# Mutating an antibody Fv against a DUF2158 domain-containing protein

Target, from Gammaproteobacteria: MANLQPVVGTRYDIAPGEHMEIIAIGTRGIVVEYTDGRVELVDGDHWQVRQREVTRRSTVLKENGLRPQ

Starting Fv: VH: EVQLVESGGGVVQPGRSLRLSCAASGFIFNIFMMHWVRQAPGKGLEWVAVIRYDGSEKYYADSVKGRFTISRDNSKSTLYLQMNNLRAEDTAVYYCARPGRLTVVVVSGGTGSGEYWGQGTLVTVSS VL: QSVLTQPPSVSAAPGQKVTISCSGSSSNIGRADVSWYQQLPGTAPKLLIYDNNKRPSGIPDRFSGSKSGTSATLGITGLQTGDEADYYCGTREGGTPVRVFGGGTKLTVL

Folding the sequences together gives this model.
Amino acid sequence: MANLQPVVGTRYDIAPGEHMEIIAIGTRGIVVEYTDGRVELVDGDHWQVRQREVTRRSTVLKENGLRPQ
Amino acid sequence: EVQLVESGGGVVQPGRSLRLSCAASGFIFNIFMMHWVRQAPGKGLEWVAVIRYDGSEKYYADSVKGRFTISRDNSKSTLYLQMNNLRAEDTAVYYCARPGRLTVVVVSGGTGSGEYWGQGTLVTVSS
Amino acid sequence: QSVLTQPPSVSAAPGQKVTISCSGSSSNIGRADVSWYQQLPGTAPKLLIYDNNKRPSGIPDRFSGSKSGTSATLGITGLQTGDEADYYCGTREGGTPVRVFGGGTKLTVL
Repeated sequence: MANLQPVVGTRYDIAPGEHMEIIAIGTRGIVVEYTDGRVELVDGDHWQVRQREVTRRSTVLKENGLRPQ
Repeated sequence: EVQLVESGGGVVQPGRSLRLSCAASGFIFNIFMMHWVRQAPGKGLEWVAVIRYDGSEKYYADSVKGRFTISRDNSKSTLYLQMNNLRAEDTAVYYCARPGRLTVVVVSGGTGSGEYWGQGTLVTVSS
Repeated sequence: QSVLTQPPSVSAAPGQKVTISCSGSSSNIGRADVSWYQQLPGTAPKLLIYDNNKRPSGIPDRFSGSKSGTSATLGITGLQTGDEADYYCGTREGGTPVRVFGGGTKLTVL
């Protein structure tokens, strides 16, 4: 299930019109940006859990007919 | 400590131009979306513009579209607002603002809630 | 005219409680989280509440927030004279980083 490697520019739709995007990758973790411009450093040890959750949200949106951009 | 310091305000005649600067320090400027917000004397807050961390996306309030340009120089940790064709209704204190960040359990440092505003710079457009 | 509607003023005695309302629409409060700001005289706004009901570090728990439908409420208990300020609600137009604010509420502590 889980995606393997983070890529800068990957955008996850997490709610209608809302996203989380990878904007930097470093030795301390992955920096993500949300639609409102808040940023979060996700520790590398927690990235796969986070990735699974945002992928699940995106899948639910797709199944309910809500399209990401 | 996070600091945002606006400068470049002053008194100008209608139709003229002015450029505001916001100098940022105490945080990694290059990953944050940045906003301009203004407040006319005795009035409330009005959002003006926002620019993405890399400058790739910009949004403007309808009241300033076509006249104002938001920009940034990440090498200097500085946000700018170019204001052309100024009008009396542009008279305000202009603030720059940084949105908060989120904290994960294992990330050391501050909270995920720190939104910061500068102290503002006054622009007066006299008719 | 502000996008979000707040009462222009509220007042109460020290030690009392007040609430400040913020009314929006389905395109903003109805789909985006609400923040509240305190602006003391002569100062820049300061974040009091984010994500509808969360307090930043250093904000005492006598400040609270809630959201229902297209409206939000700031609650302040145990009023102190130092709480005398203007209070603004703010949110986002859903699906964009564009911000909208209320017109502000002046709190007087009598």

The site centered on the target's E33–E40 stretch, two strands joined by a turn, flanked by acidic E18 and E21 and hydrophobic I23. Numbering is sequential along each chain, and residues without a chain label belong to the target. All structures were predicted, and every effect reflects a computed assessment of the interface, not a measurement.

## The acidic patch at E21 and E33

Heavy-chain R52F/G100K with light-chain G95E was predicted to weaken binding greatly relative to the starting baseline. Heavy-chain R52 had formed salt bridges with E21 and E33, which phenylalanine cannot make. The mutant could not be placed reliably, so that explanation remained an inference.

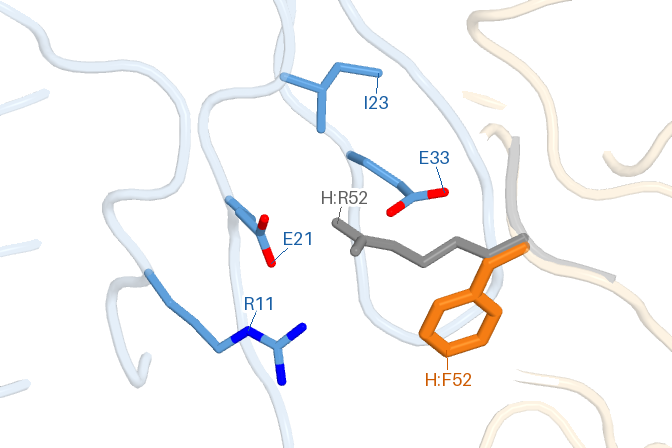
Heavy-chain R52F overlaid on the earlier pose near R11, E21 and E33, with the old side chain gray, the new orange and target residues blue. Only one of the repeated predictions is pictured each time, with dashes for its possible hydrogen bonds; the text counts only contacts that most of the models share.

Heavy-chain R52H/V106F with light-chain R31Q was computed to be highly unfavorable. No dependable pose emerged. Besides the bridging arginine, the mutations replaced a valine resting against H46 and an arginine hydrogen-bonded to the P16 backbone; any could have mattered.

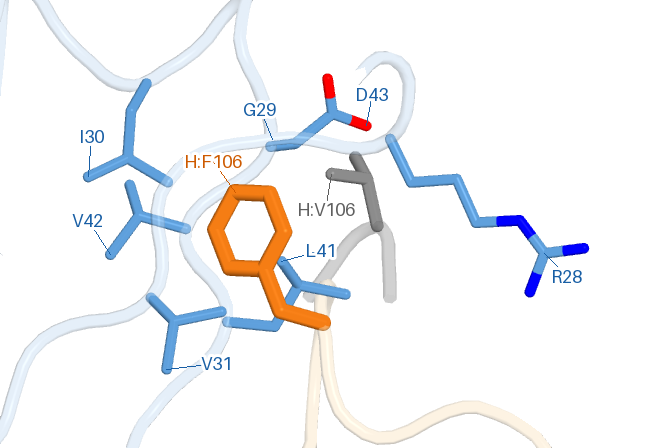
Heavy-chain V106F overlaid on the earlier pose near L41, V42 and D43.

## The light chain and the P16–E18 segment

With light-chain R92H/G94S, the modelled interface improved, and this mutant became the baseline. Histidine exchanged arginine's E18 salt bridge for a hydrogen bond and packed against T35 as well as D36, suggesting that a compact polar ring suited the turn. The serine only grazed P16 and G17. Light-chain G95 switched its backbone hydrogen bond from E18 to G17, while heavy-chain E57 lost its R11 salt bridge and light-chain R31 its bond to P16.

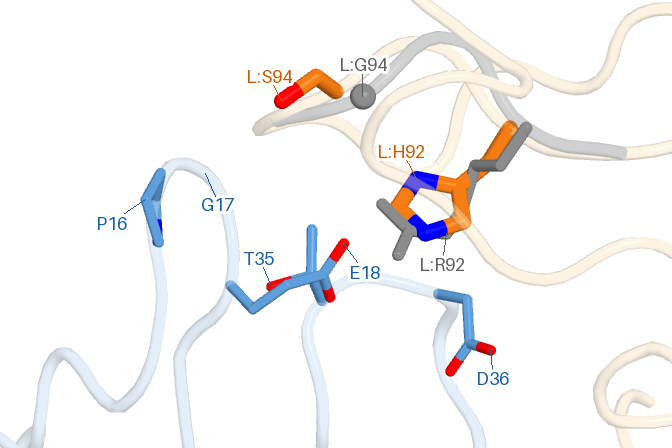
Light-chain R92H/G94S with P16–E18, T35 and D36.

Predicted binding was much weaker for heavy-chain G100E with light-chain G95W. The glycines had made backbone hydrogen bonds with V39 and G17, respectively. Side chains may have crowded these close approaches, though the mutant's placement was uncertain.

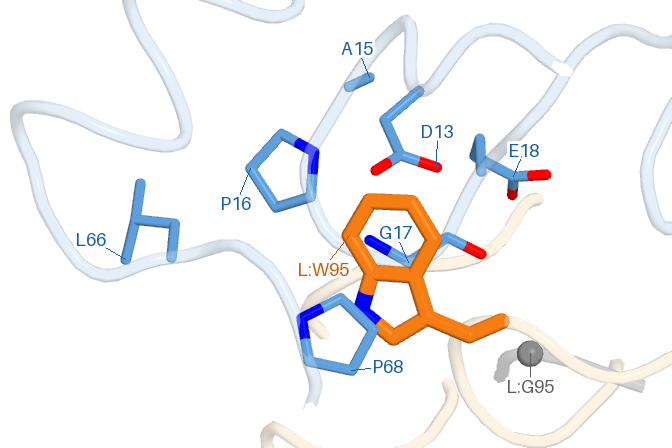
Light-chain G95W near P16, G17, E18 and P68.

Light-chain R31T/P97N made the modelled interface deteriorate sharply, leaving no trustworthy pose. The arginine had only brushed P16 and E18, and the proline T35 and D36, so contacts explained little. Losing proline may have loosened the loop.

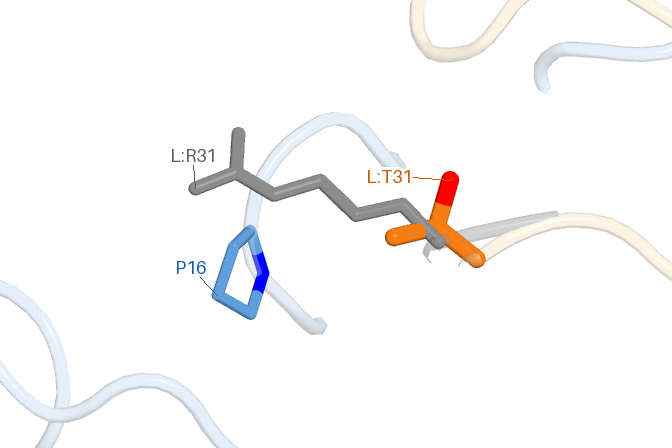
Light-chain R31T beside P16.

Heavy-chain I31M with light-chain R31N/S94Y was computed to be unfavorable. Methionine gained packing against A24 and V31, asparagine stayed peripheral, and tyrosine lay against P16, G17 and P68, hydrogen-bonding to the G17 backbone. These richer contacts did not explain the decline.

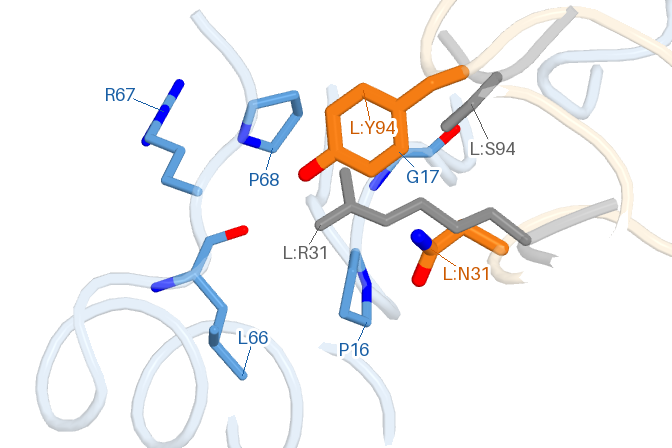
Light-chain R31N/S94Y with P16, G17 and L66–P68.

## CDR-H2 against I23 and E33

Heavy-chain Y53I with light-chain T96S was predicted to weaken binding substantially. Isoleucine still packed against I23, serine still skimmed T35, and heavy-chain M33 gained contact with E33. No lost contact accounted for the result, although a flat ring may fit I23 better than a branched side chain.

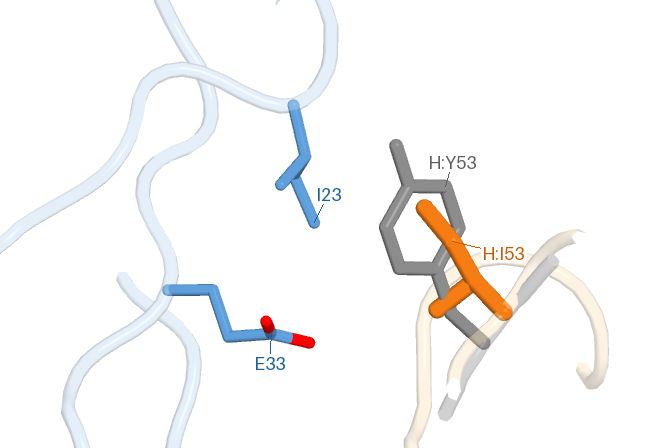
Heavy-chain Y53I with I23 and E33.

For heavy-chain R52M/G100Y with light-chain R31F, the modelled interface deteriorated severely. Without a credible pose, the causes could only be inferred: methionine cannot form salt bridges with E21 and E33, and tyrosine added bulk where glycine had bonded to V39.

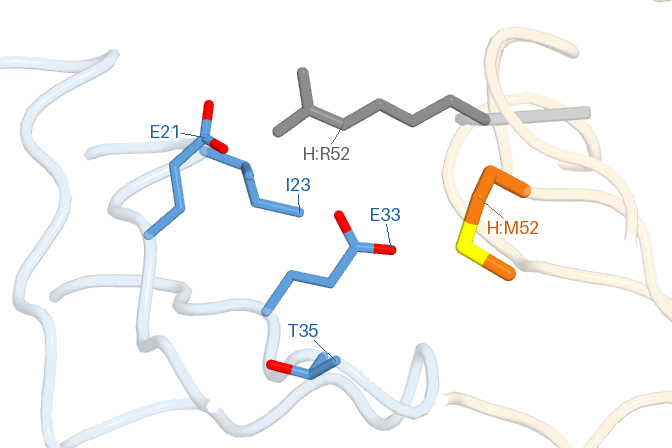
Heavy-chain R52M with E21, I23, E33 and T35.

Heavy-chain R52K/V107I with light-chain P97N gave far weaker predicted binding. Lysine kept the E33 salt bridge but lost E21 and sat near positively charged R11, suggesting that charge could not substitute for arginine's broad, forked tip. However, isoleucine also lost valine's L41 contact, and asparagine, despite bonding to the T35 backbone, removed the proline.

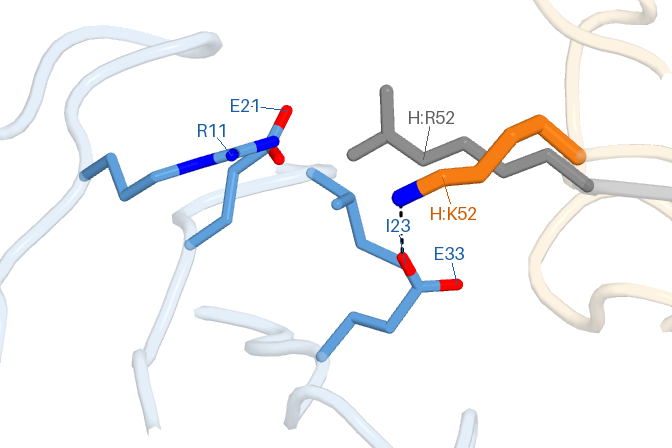
Heavy-chain R52K with R11, E21, I23 and E33.

Heavy-chain Y53F/V107G with light-chain S94A left predicted binding about the same and was not carried forward. Phenylalanine preserved the I23 packing, suggesting that the hydroxyl was dispensable. Glycine gave up the L41 contact, and alanine stayed marginal beside G17.

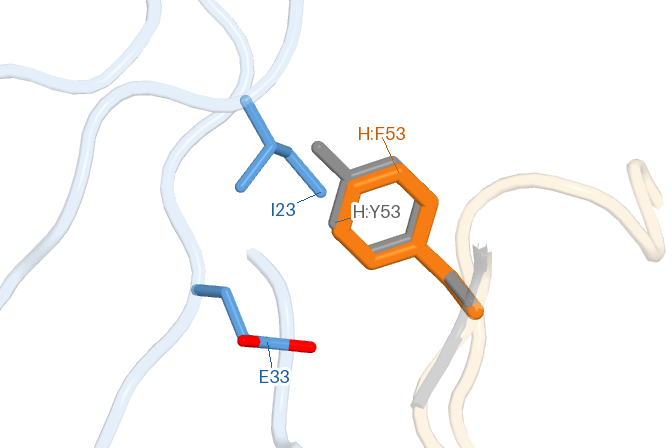
Heavy-chain Y53F with I23 and E33.

## CDR-H3 along the V39–L41 strand

Heavy-chain L102F/V106T/V107G was predicted to strengthen binding and became the baseline. Leucine had contacted Y34, R38 and E40 and bonded to the V39 backbone; phenylalanine instead lay against V39 and L41, plausibly a better hydrophobic match. Threonine largely relinquished valine's packing against D43 and H46, while glycine traded L41 packing for a backbone hydrogen bond to H46. Heavy-chain I31 and M33 gained packing against V39 and E33, respectively, although heavy-chain R101 approached like-charged R38. No single mutation could be credited.

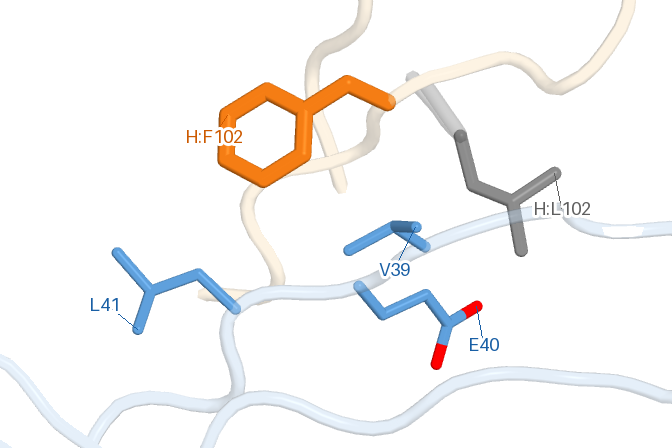
Heavy-chain L102F with V39–L41, the old binder overlaid on the new pose.

Heavy-chain V105D with light-chain S94G was computed to be unfavorable. Aspartate kept valine's backbone bonds to L41 and D43 and added an H46 hydrogen bond and an R50 salt bridge, but put negative charge against E40. That repulsion, or losing the serine's faint P16 and G17 contacts, may have outweighed the gains.

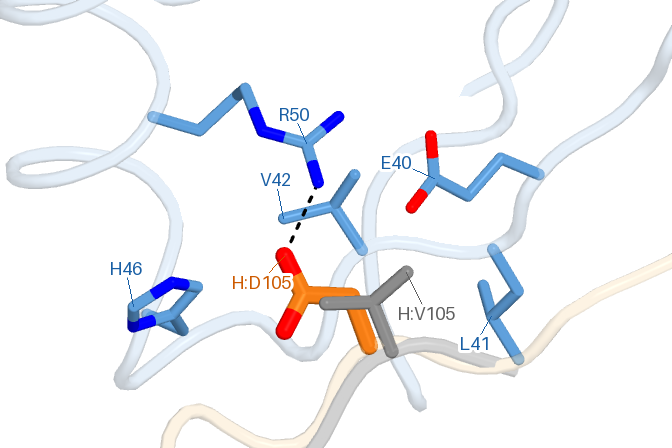
Heavy-chain V105D with E40, L41, H46 and R50.

## Around the T35–D36 turn and G17

Predicted binding was far weaker with heavy-chain R52E/F102Y and light-chain R99Y, and no reliable pose resulted. Glutamate would probably repel E21 and E33. The tyrosines also added a hydroxyl to the ring facing V39 and L41 and replaced an arginine bonded to the D36 backbone.

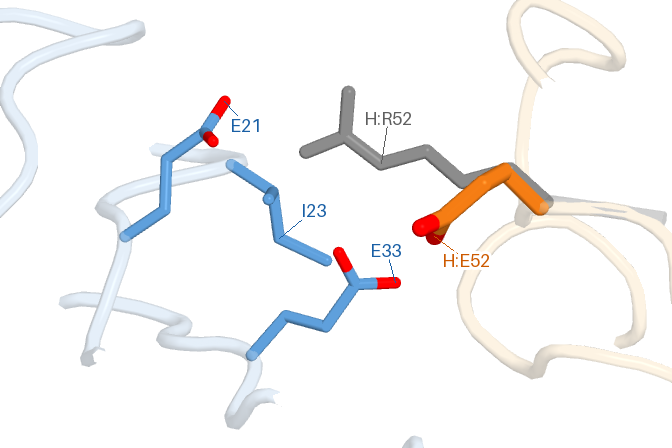
Heavy-chain R52E overlaid on the earlier pose near E21, I23 and E33.

Light-chain S94K/P97L caused the modelled interface to deteriorate greatly. Both positions had been peripheral; now lysine formed an E18 salt bridge and leucine packed against D36. However, light-chain G95 lost its G17 bond and heavy-chain M33 its E33 packing, suggesting a disturbed fit.

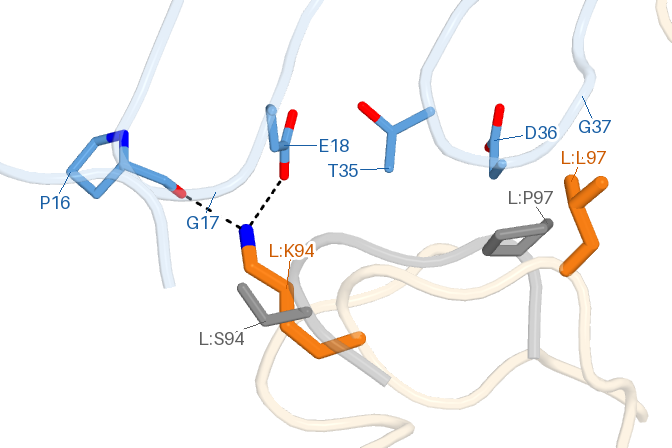
Light-chain S94K/P97L with P16–E18 and T35–G37.

Heavy-chain V105K with light-chain R99D was computed to be strongly unfavorable. Neither new residue held a steady contact, so valine's E40 packing and bonds to L41 and D43 vanished, along with arginine's bond to D36. Heavy-chain R101 also lost its V39 backbone bond. Strand pairing appeared disrupted, and a new salt bridge from light-chain D51 to R38 did not compensate.

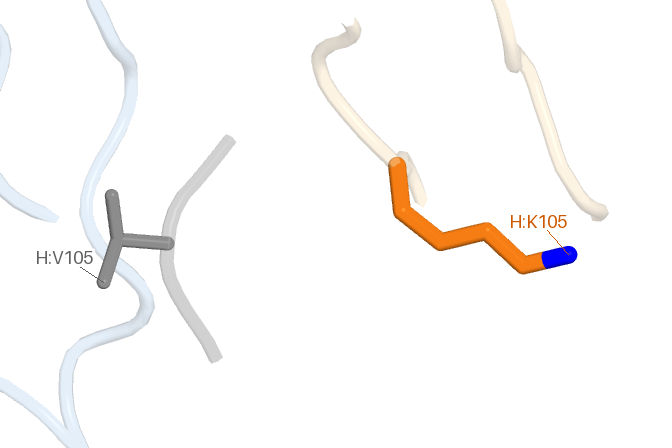
Heavy-chain V105K, the old binder overlaid on the new pose, with no target residue near enough to draw.

Light-chain S94D/G95R was predicted to weaken binding. Aspartate remained marginal, while arginine retained glycine's G17 backbone bond and added packing against G17 and Q69. The contacts offered no clear reason for the decline.

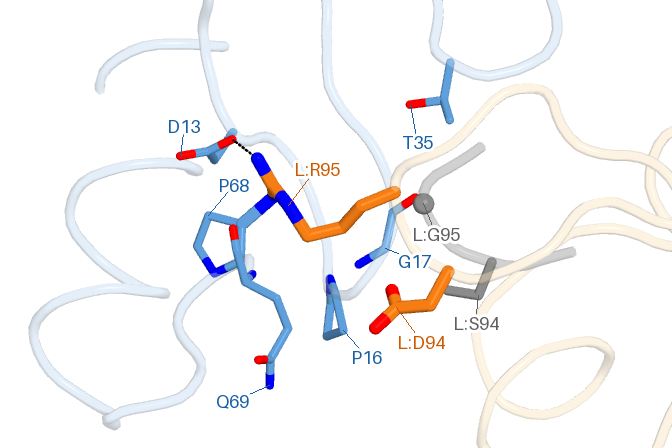
Light-chain S94D/G95R with P16, G17, P68 and Q69.

## The whole interface

The best design carried heavy-chain L102F/V106T/V107G and light-chain R92H/G94S. Its predicted binding was much stronger than the starting Fv's, with moderate confidence in the modelled interface.

Final Fv: VH: EVQLVESGGGVVQPGRSLRLSCAASGFIFNIFMMHWVRQAPGKGLEWVAVIRYDGSEKYYADSVKGRFTISRDNSKSTLYLQMNNLRAEDTAVYYCARPGRFTVVTGSGGTGSGEYWGQGTLVTVSS VL: QSVLTQPPSVSAAPGQKVTISCSGSSSNIGRADVSWYQQLPGTAPKLLIYDNNKRPSGIPDRFSGSKSGTSATLGITGLQTGDEADYYCGTHESGTPVRVFGGGTKLTVL

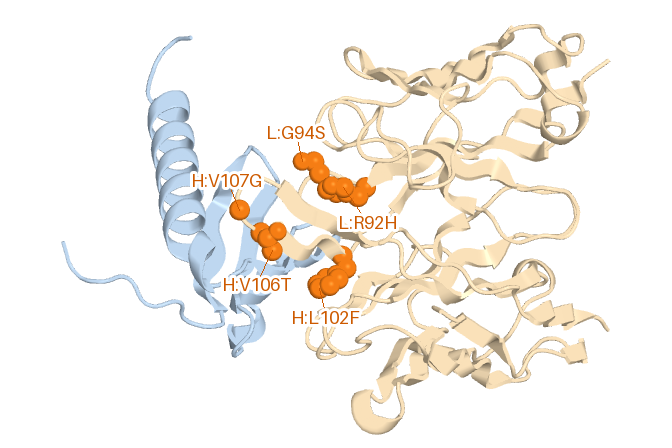
The final complex, with the target pale blue, the binder pale orange and mutated side chains as orange spheres.

The predictions favored a CDR-H3 that paired its backbone with V39, L41 and D43 through heavy-chain R101, T103 and V105. Hydrophobic packing surrounded it: heavy-chain I31 and F32 against V39, heavy-chain F102 across V39 and L41, and an aromatic ring at heavy-chain 53 against I23. They also favored arginine at heavy-chain 52 spanning E21 and E33, compact polar light-chain H92 between E18 and the turn, light-chain R99 reaching the D36 backbone, and glycines at light-chain 95 and heavy-chain 107 bonding to G17 and H46.

Changes to avoid, by these predictions, included replacing heavy-chain R52 or G100, replacing light-chain R31, G95, P97 or R99, and putting charge at heavy-chain 105. Because mutations always came in groups, these preferences remained inferences. Extra salt bridges or packing repeatedly accompanied weaker predicted binding, so added contacts alone were a poor guide.